Scientist: The target is an Rrf2 family transcriptional regulator from Planctomycetia: MWPSLHGGLTMHISAKTEYACVAILELASRFSDNAPVRIKDIAERHGIPNRFLVQILLQLKGAGLVISIRGASGGYRLAHSPKDISLGQVMAIVDGHANEVFQNSENSTPLSSVLLATWNQMLSQQTSQLHKISIADLLERSHGQSEAMYYI

The starting minibinder, 93 residues long, is: SEEEKKILEILELIKNIVEEEAKKVGVKIEGAEAYVSPDGDRVYYVAFFEDPEEAEKLKERLEEKFKEEFGSPNYEVHYIENFVVVERFKEEQ

Backbone model:
Amino acid sequence: MWPSLHGGLTMHISAKTEYACVAILELASRFSDNAPVRIKDIAERHGIPNRFLVQILLQLKGAGLVISIRGASGGYRLAHSPKDISLGQVMAIVDGHANEVFQNSENSTPLSSVLLATWNQMLSQQTSQLHKISIADLLERSHGQSEAMYYI
Amino acid sequence: SEEEKKILEILELIKNIVEEEAKKVGVKIEGAEAYVSPDGDRVYYVAFFEDPEEAEKLKERLEEKFKEEFGSPNYEVHYIENFVVVERFKEEQ
Repeated sequence: MWPSLHGGLTMHISAKTEYACVAILELASRFSDNAPVRIKDIAERHGIPNRFLVQILLQLKGAGLVISIRGASGGYRLAHSPKDISLGQVMAIVDGHANEVFQNSENSTPLSSVLLATWNQMLSQQTSQLHKISIADLLERSHGQSEAMYYI
Repeated sequence: SEEEKKILEILELIKNIVEEEAKKVGVKIEGAEAYVSPDGDRVYYVAFFEDPEEAEKLKERLEEKFKEEFGSPNYEVHYIENFVVVERFKEEQ
């Protein structure tokens, strides 16, 4: 049995970030319907707490990824085609700078600098890969045509 | 920063108005949260209610209040389901 590398360099995905990505995928799956998707429908279908969902959708609206439709029968829609929204973009809007390793020691040395740079280079590569994955790509994979994504 | 100070001042003003008007109209705010768009151009204040009727009552009251106080096109009040959103956006130059 090989030891997992995930313990040292695993991507940390908060519940809020997970819920944001799922919400975007739900909106994307209904993009062609031209009707608002109700908050309660997203929450019930995916088991997302309402307070996270409202917060997430407003953040995404503020970033221009979704638009709101008002009233008791309102909801949300994507502002852009799913092919023009990346997974990395959604994660960055909601979670910000979760992808950096910062120095804990008080002194910077050649050895500690090399280590920190190496870790951040690997995390930067992960971030770059996430920005290359469109929401449309994920929808296509959900139809059973794509291999599972890997996080390293 | 100077921009963060401005945002906090805007949020405090909105919070005070929303709480005062909720008391006047007799609706109970179950919770409230604030958000800022990534570019800083939009500030959101959200008040949650038990049902859409309460959200609608407060929304109508707030629309009148913000129009009276500011007359400003850069405040918008609306509701979706059971929550009210007060949105402040930067005026274009």

Where do they meet?

Colleague: The binder's sheet covers the target's helical Ile39, Val54 and Leu58 and a loop around Gly71, with Arg51, Lys61 and Arg70 nearby. Every structure and outcome here is computed; no binder has been made or measured.

Scientist: What do you predict for leucine in place of Glu12 and Ile80, lysine in place of Glu76, and aspartate in place of Glu81?

Colleague: Probably weaker engagement. No reliable pose emerges. Lysine may repel target Arg70, formerly Glu76's salt-bridge partner, and aspartate may fall short of Glu81's hydrogen bonds to the backbone of target Ile39 and Lys40.

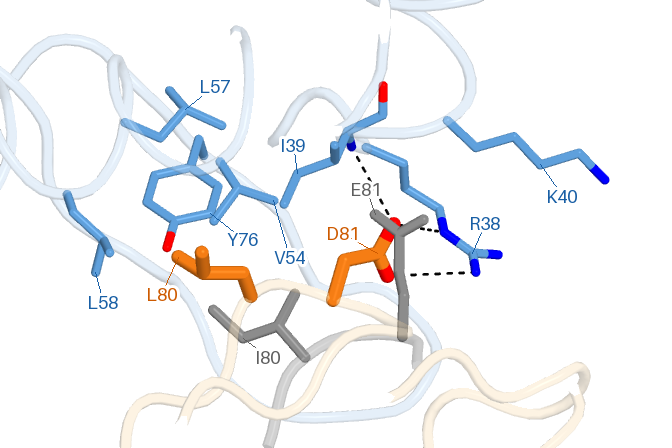
Aspartate 81 and leucine 80 near target Ile39 and Tyr76, with old side chains gray, new ones orange and target residues blue. The close-ups each come from a single predicted structure, whose polar contacts are dashed; only those that persist from model to model count as bonds in the text.

Scientist: Up, down or flat after phenylalanine in place of Ile80 and aspartate in place of Glu81?

Colleague: Predicted down, with placement uncertain. Ile80 nestles against target Gly74 and Tyr76, where a ring might crowd, but the shortened acid could equally be responsible.

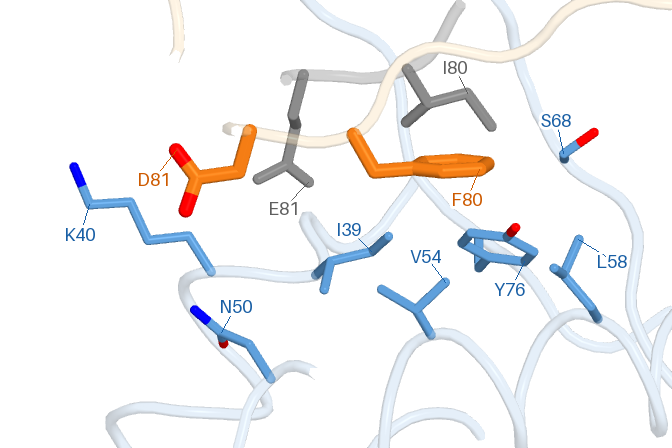
Phenylalanine 80 and aspartate 81 near target Ile39, Lys40 and Tyr76.

Scientist: Stronger or weaker with alanine in place of Phe48, arginine in place of Ile80, leucine in place of Phe83 and glutamate in place of Val85?

Colleague: Predicted weaker, without a dependable pose. Both phenylalanines cover target Val54, so shrinking them while adding charges nearby plausibly spoils a hydrophobic patch.

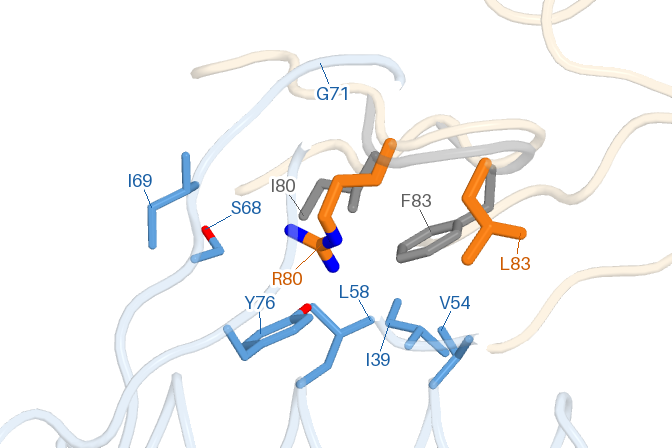
Arginine 80 and leucine 83, overlaid on the earlier pose, near target Val54 and Tyr76.

Scientist: How does glutamine in place of Glu81, with methionine in place of Phe83, affect binding?

Colleague: Down, computationally, and the docking is unresolved. Glutamine lacks the charge that may strengthen Glu81's hydrogen bonds; methionine lacks the flat face covering target Ile39 and Val54.

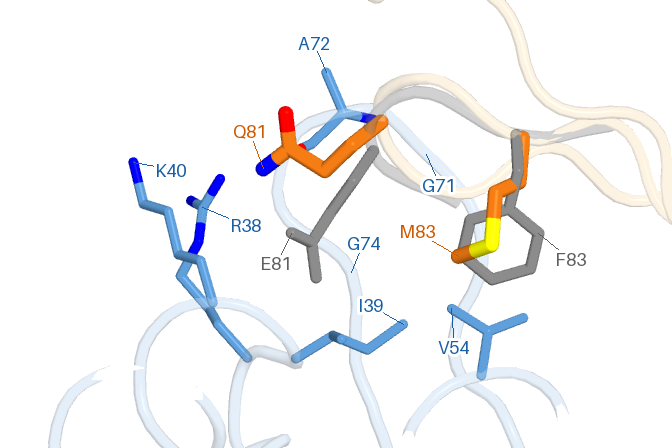
Glutamine 81 and methionine 83, overlaid on the earlier pose, near target Ile39 and Val54.

Scientist: Gain, loss or no change from phenylalanine in place of Tyr35, alanine in place of Pro38, tyrosine in place of Phe48 and histidine in place of Glu81?

Colleague: A predicted loss. Phenylalanine keeps the ring lying against target Gln55 and Leu58, so replacing Glu81 seems likelier to matter, though no trustworthy pose confirms that.

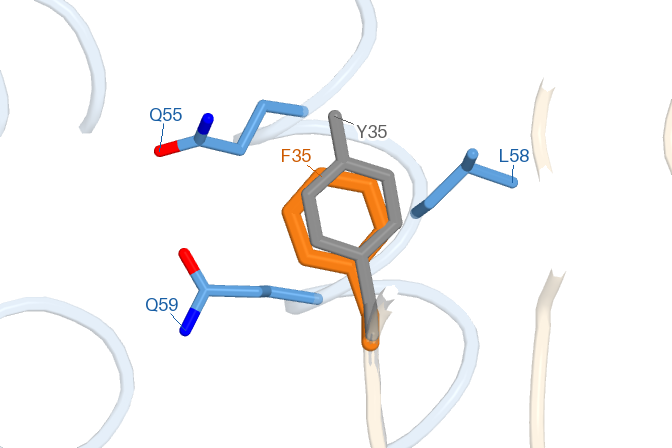
Phenylalanine 35, overlaid on the earlier pose, near target Gln55 and Leu58.

Scientist: What would threonine in place of Tyr35 and leucine in place of Glu81 do?

Colleague: Probably weaken engagement. The geometry is uncertain, but threonine offers target Leu58 less surface, and leucine's side chain cannot hydrogen-bond.

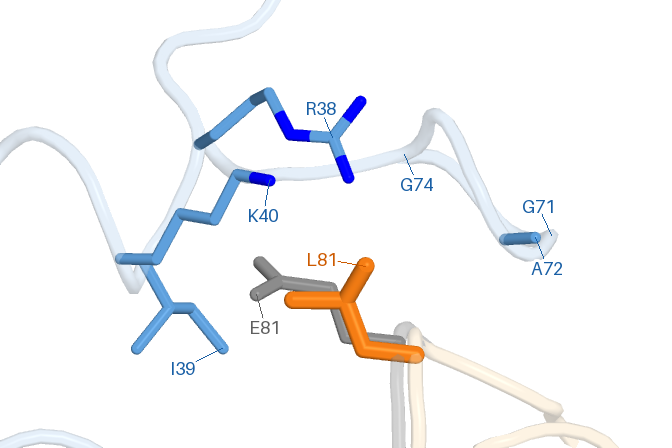
Leucine 81, overlaid on the earlier pose, near target Ile39 and Lys40.

Scientist: Which way does binding go with histidine in place of Arg42, glutamine in place of Tyr44, leucine in place of Phe48 and methionine in place of Phe83?

Colleague: Predicted down, with no settled arrangement. Removing aromatic rings from target Leu58, Val54 and Ile39 may leave too little cover. The starting design remains the incumbent.

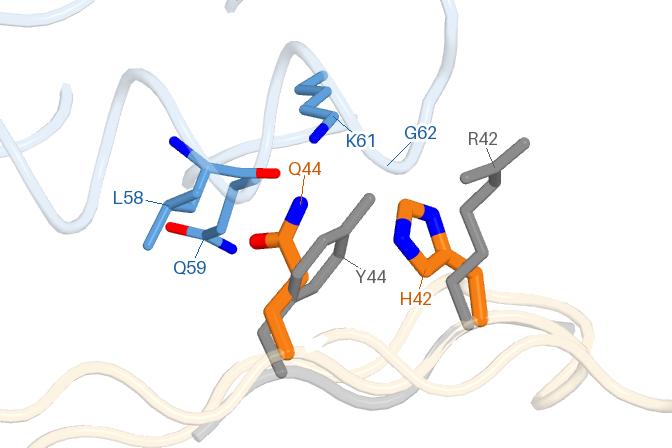
Glutamine 44 and histidine 42, overlaid on the earlier pose, near target Leu58 and Lys61.

Scientist: Is a mutant with aspartate in place of Gly31 and tryptophan in place of Tyr79 stronger or weaker?

Colleague: Predicted stronger, and it becomes the incumbent. Asp31 makes a salt bridge with target Arg51, where glycine had no steady contact. Trp79 keeps tyrosine's contacts with target Gly71 and Ala72, including the backbone hydrogen bond to Gly71. Binder Glu76 loses its bridge to target Arg70, so the gain comes with a trade, and neither substitution is isolated.

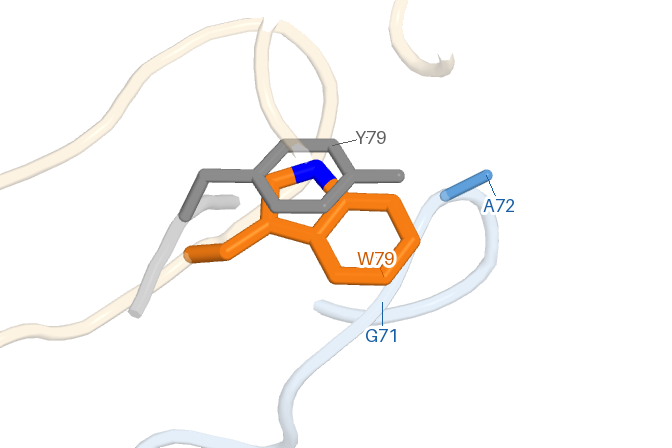
Tryptophan 79 beside target Gly71 and Ala72.

Scientist: Up, down or flat for glutamine in place of Glu33 and Trp79, valine in place of Pro38, and glycine in place of Tyr44?

Colleague: Predicted sharply down, with no credible pose. Glu33's bridge to target Arg51 goes, as do rings against target Leu58 and Ala72. Glycine may also destabilize the strand.

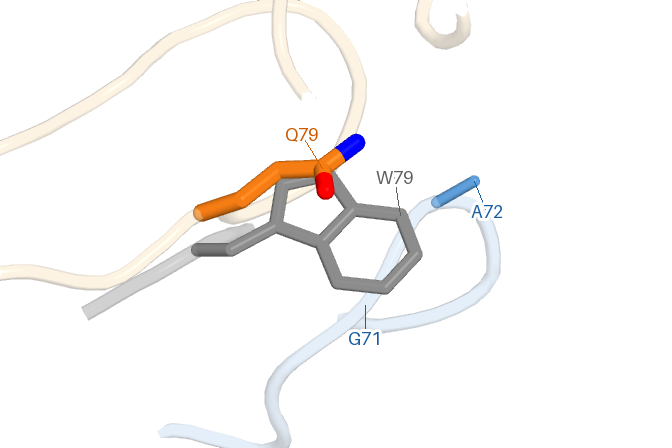
Glutamine 79 beside target Gly71 and Ala72.

Scientist: Gain or loss from arginine in place of Glu33 and histidine in place of Tyr44?

Colleague: A modelled loss. Arg33 still touches target Arg51, but like charges replace the salt bridge, a plausible cost. His44 stays against target Leu58, while binder Glu87 loses its bridge to target Lys61.

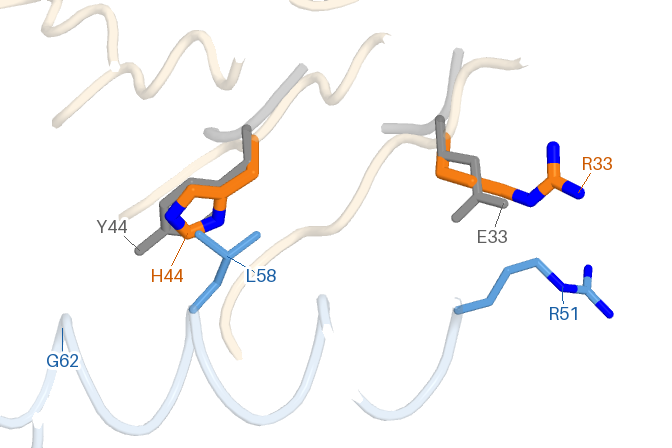
Arginine 33 and histidine 44 near target Arg51 and Leu58.

Scientist: What do you expect from asparagine in place of Phe48 and lysine in place of Glu81?

Colleague: Probably much weaker engagement, and the pose is unreliable. Phe48's ring no longer covers target Arg51 and Val54, and lysine would bring positive charge toward target Arg38.

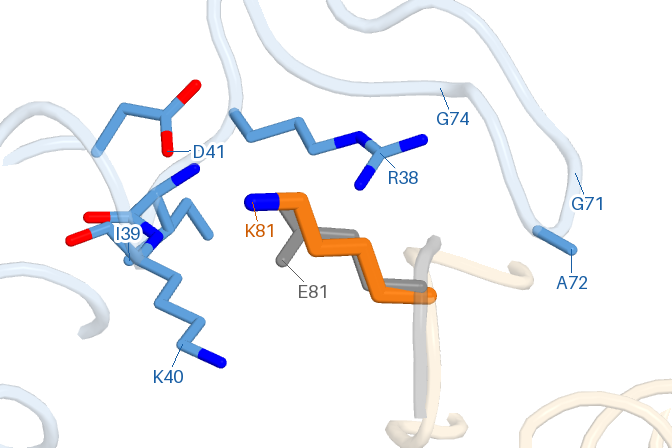
Lysine 81, overlaid on the earlier pose, near target Arg38 and Lys40.

Scientist: And asparagine in place of Phe48 with methionine in place of Phe83: up, down or flat?

Colleague: Far down in the prediction, with placement unresolved. Glu81 is intact here, which suggests the rings over target Val54 matter in themselves.

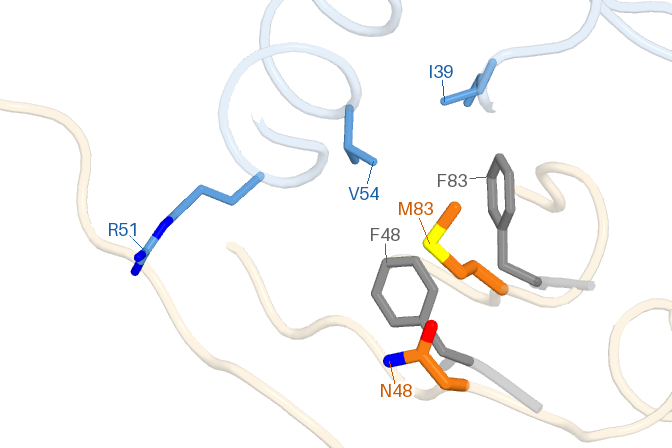
Methionine 83 and asparagine 48 near target Ile39, Arg51 and Val54.

Scientist: Stronger or weaker with tyrosine in place of His78 and aspartate in place of Asn82?

Colleague: Predicted stronger, so both carry forward. Histidine only grazed target Lys61, whereas tyrosine rests against it and Arg70. Position 82, previously without steady contact, forms a salt bridge with target Lys40, and binder Glu76 now pairs with target Lys61 and Arg70. Acids and a larger ring seem to suit this basic rim.

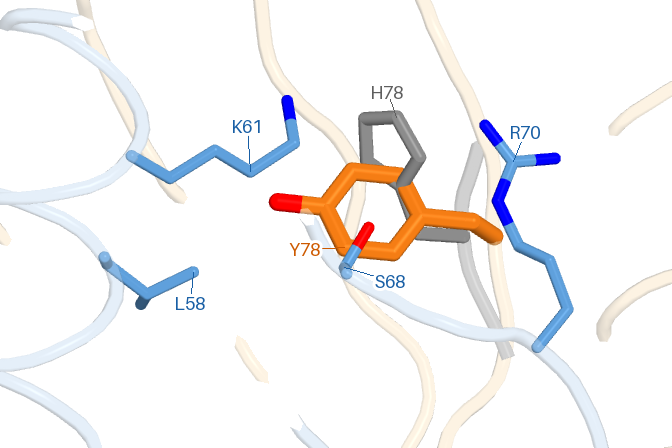
Tyrosine 78 near target Lys61 and Arg70.

Scientist: How does binding move with glutamate in place of Pro52 and histidine in place of Phe83?

Colleague: Down, as modelled. Glu52 trades proline's contact with target Ala72 for salt bridges to Arg38 and Lys40. But His83 keeps only target Val54, losing Ile39, and binder Glu33 leaves target Arg51. The new bridges apparently cannot compensate.

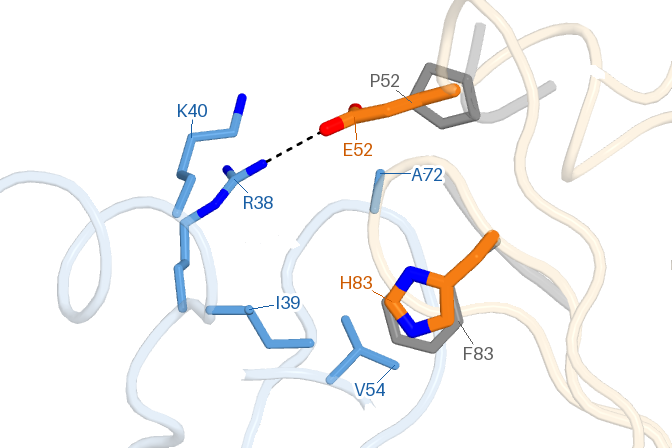
Histidine 83 and glutamate 52 near target Arg38, Ile39, Lys40 and Val54.

Scientist: Gain or loss from methionine in place of Glu33, phenylalanine in place of Tyr35 and Tyr44, and proline in place of Val36?

Colleague: A predicted gain, making this the incumbent. Met33 gives up the salt bridge but lies along target Arg51 and Gln55. Phe35 adds target Gln59 to Gln55 and Leu58, and Pro36 brushes Gln59. Phe44 stays on target Leu58 without tyrosine's hydrogen bond to its backbone. Broader nonpolar contact may explain the result, though the credit cannot be divided.

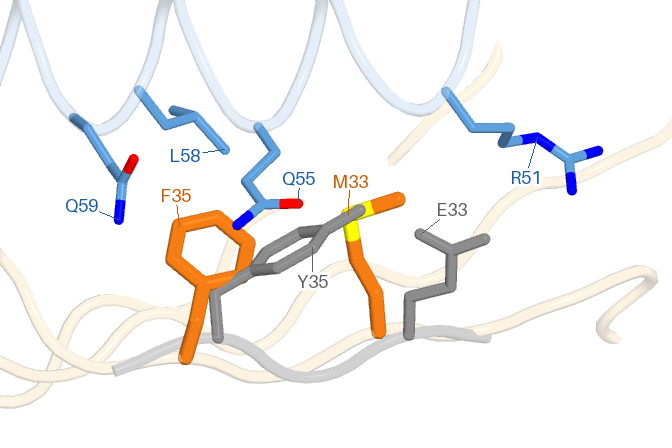
Phenylalanine 35 and methionine 33 near target Arg51, Gln55, Leu58 and Gln59.

Scientist: What follows from aspartate in place of Pro38, alanine in place of Val77, asparagine in place of Tyr78 and phenylalanine in place of Val85?

Colleague: Probably weaker engagement. Phe85 reaches target Lys61 as well as Leu58, but Asn78 loses tyrosine's hydrogen bond to Lys61 and hardly meets Arg70. Asp38 leaves target Gln59, and binder Glu76's bridge to Arg70 breaks. Those losses seem to dominate.

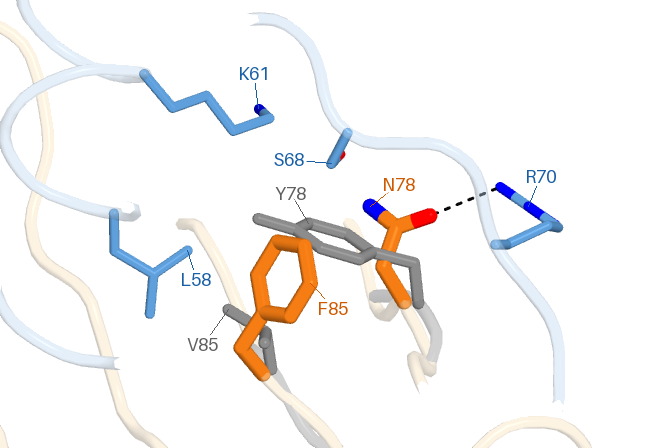
Asparagine 78 and phenylalanine 85 near target Leu58, Lys61 and Arg70.

Scientist: Up, down or flat after glutamine in place of Phe35, serine in place of Pro38 and Ile80, and tyrosine in place of Phe48?

Colleague: Predicted steeply down. Gln35 hydrogen-bonds to target Gln55's backbone but abandons Leu58, and Tyr48 loses target Val54. Ser80 gives up target Ser68, Gly74 and Tyr76, and the backbone hydrogen bonds to target Gly71 vanish, suggesting Ile80 helps seat that strand.

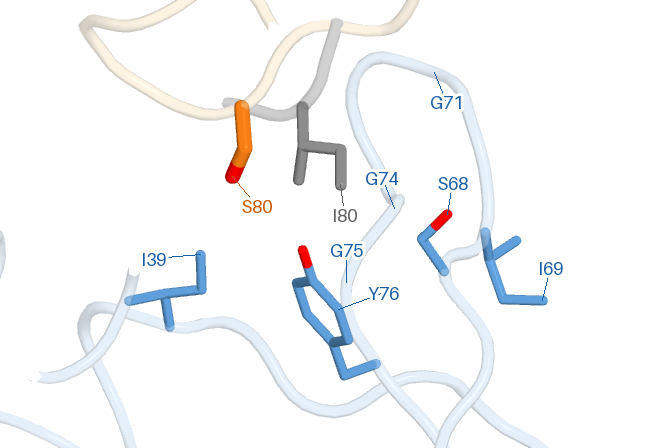
Serine 80 near target Ser68, Gly71, Gly74 and Tyr76.

Scientist: Stronger or weaker with leucine in place of Asp31, serine in place of Pro38, tyrosine in place of Phe44 and alanine in place of Val46?

Colleague: Predicted much weaker. Leu31 touches target Arg51 without a salt bridge, Ser38 leaves target Gln59, and Ala46 loses a faint contact with target Val54. Tyr44's new hydrogen bonds to the backbone of target Leu58 and Gly62 apparently cannot make up for that.

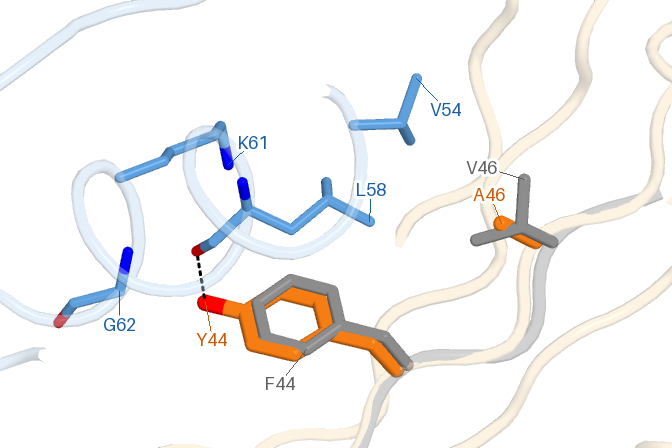
Tyrosine 44 and alanine 46 near target Val54, Leu58 and Gly62.

Scientist: Which design comes out best?

Colleague: The mutant carrying Asp31, Met33, Phe35, Pro36, Phe44, Tyr78, Trp79 and Asp82. It is predicted to bind far better than the start, with a confident interface, although Asp82's salt bridge does not persist: SEEEKKILEILELIKNIVEEEAKKVGVKIEDAMAFPSPDGDRVFYVAFFEDPEEAEKLKERLEEKFKEEFGSPNYEVYWIEDFVVVERFKEEQ

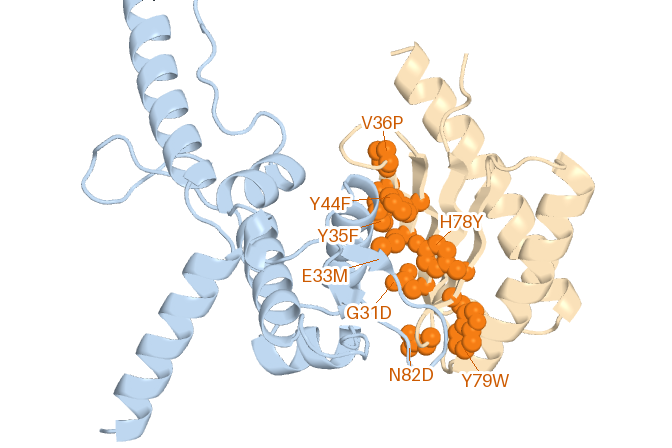
The final complex, target pale blue and binder pale orange, with changed side chains as orange spheres.

Scientist: So what does this target want?

Colleague: The predictions favor a nonpolar center: binder Phe35 and Phe44 on target Leu58, Phe48 and Phe83 on Val54, Met33 along Gln55, Pro38 against Gln59, and Ile80 against Tyr76. Binder Trp79 and Glu81 hold target Gly71 through backbone hydrogen bonds, with Glu81 also bonding to Ile39. Around the rim, they favor acids, binder Asp31 for target Arg51, Glu76 for Arg70 and Glu87 for Lys61, plus Tyr78 between Lys61 and Arg70.

They disfavor replacing Glu81, putting small or polar residues in the center, and facing the basic rim with positive charge. Since substitutions always come in groups, each single-position preference remains an inference.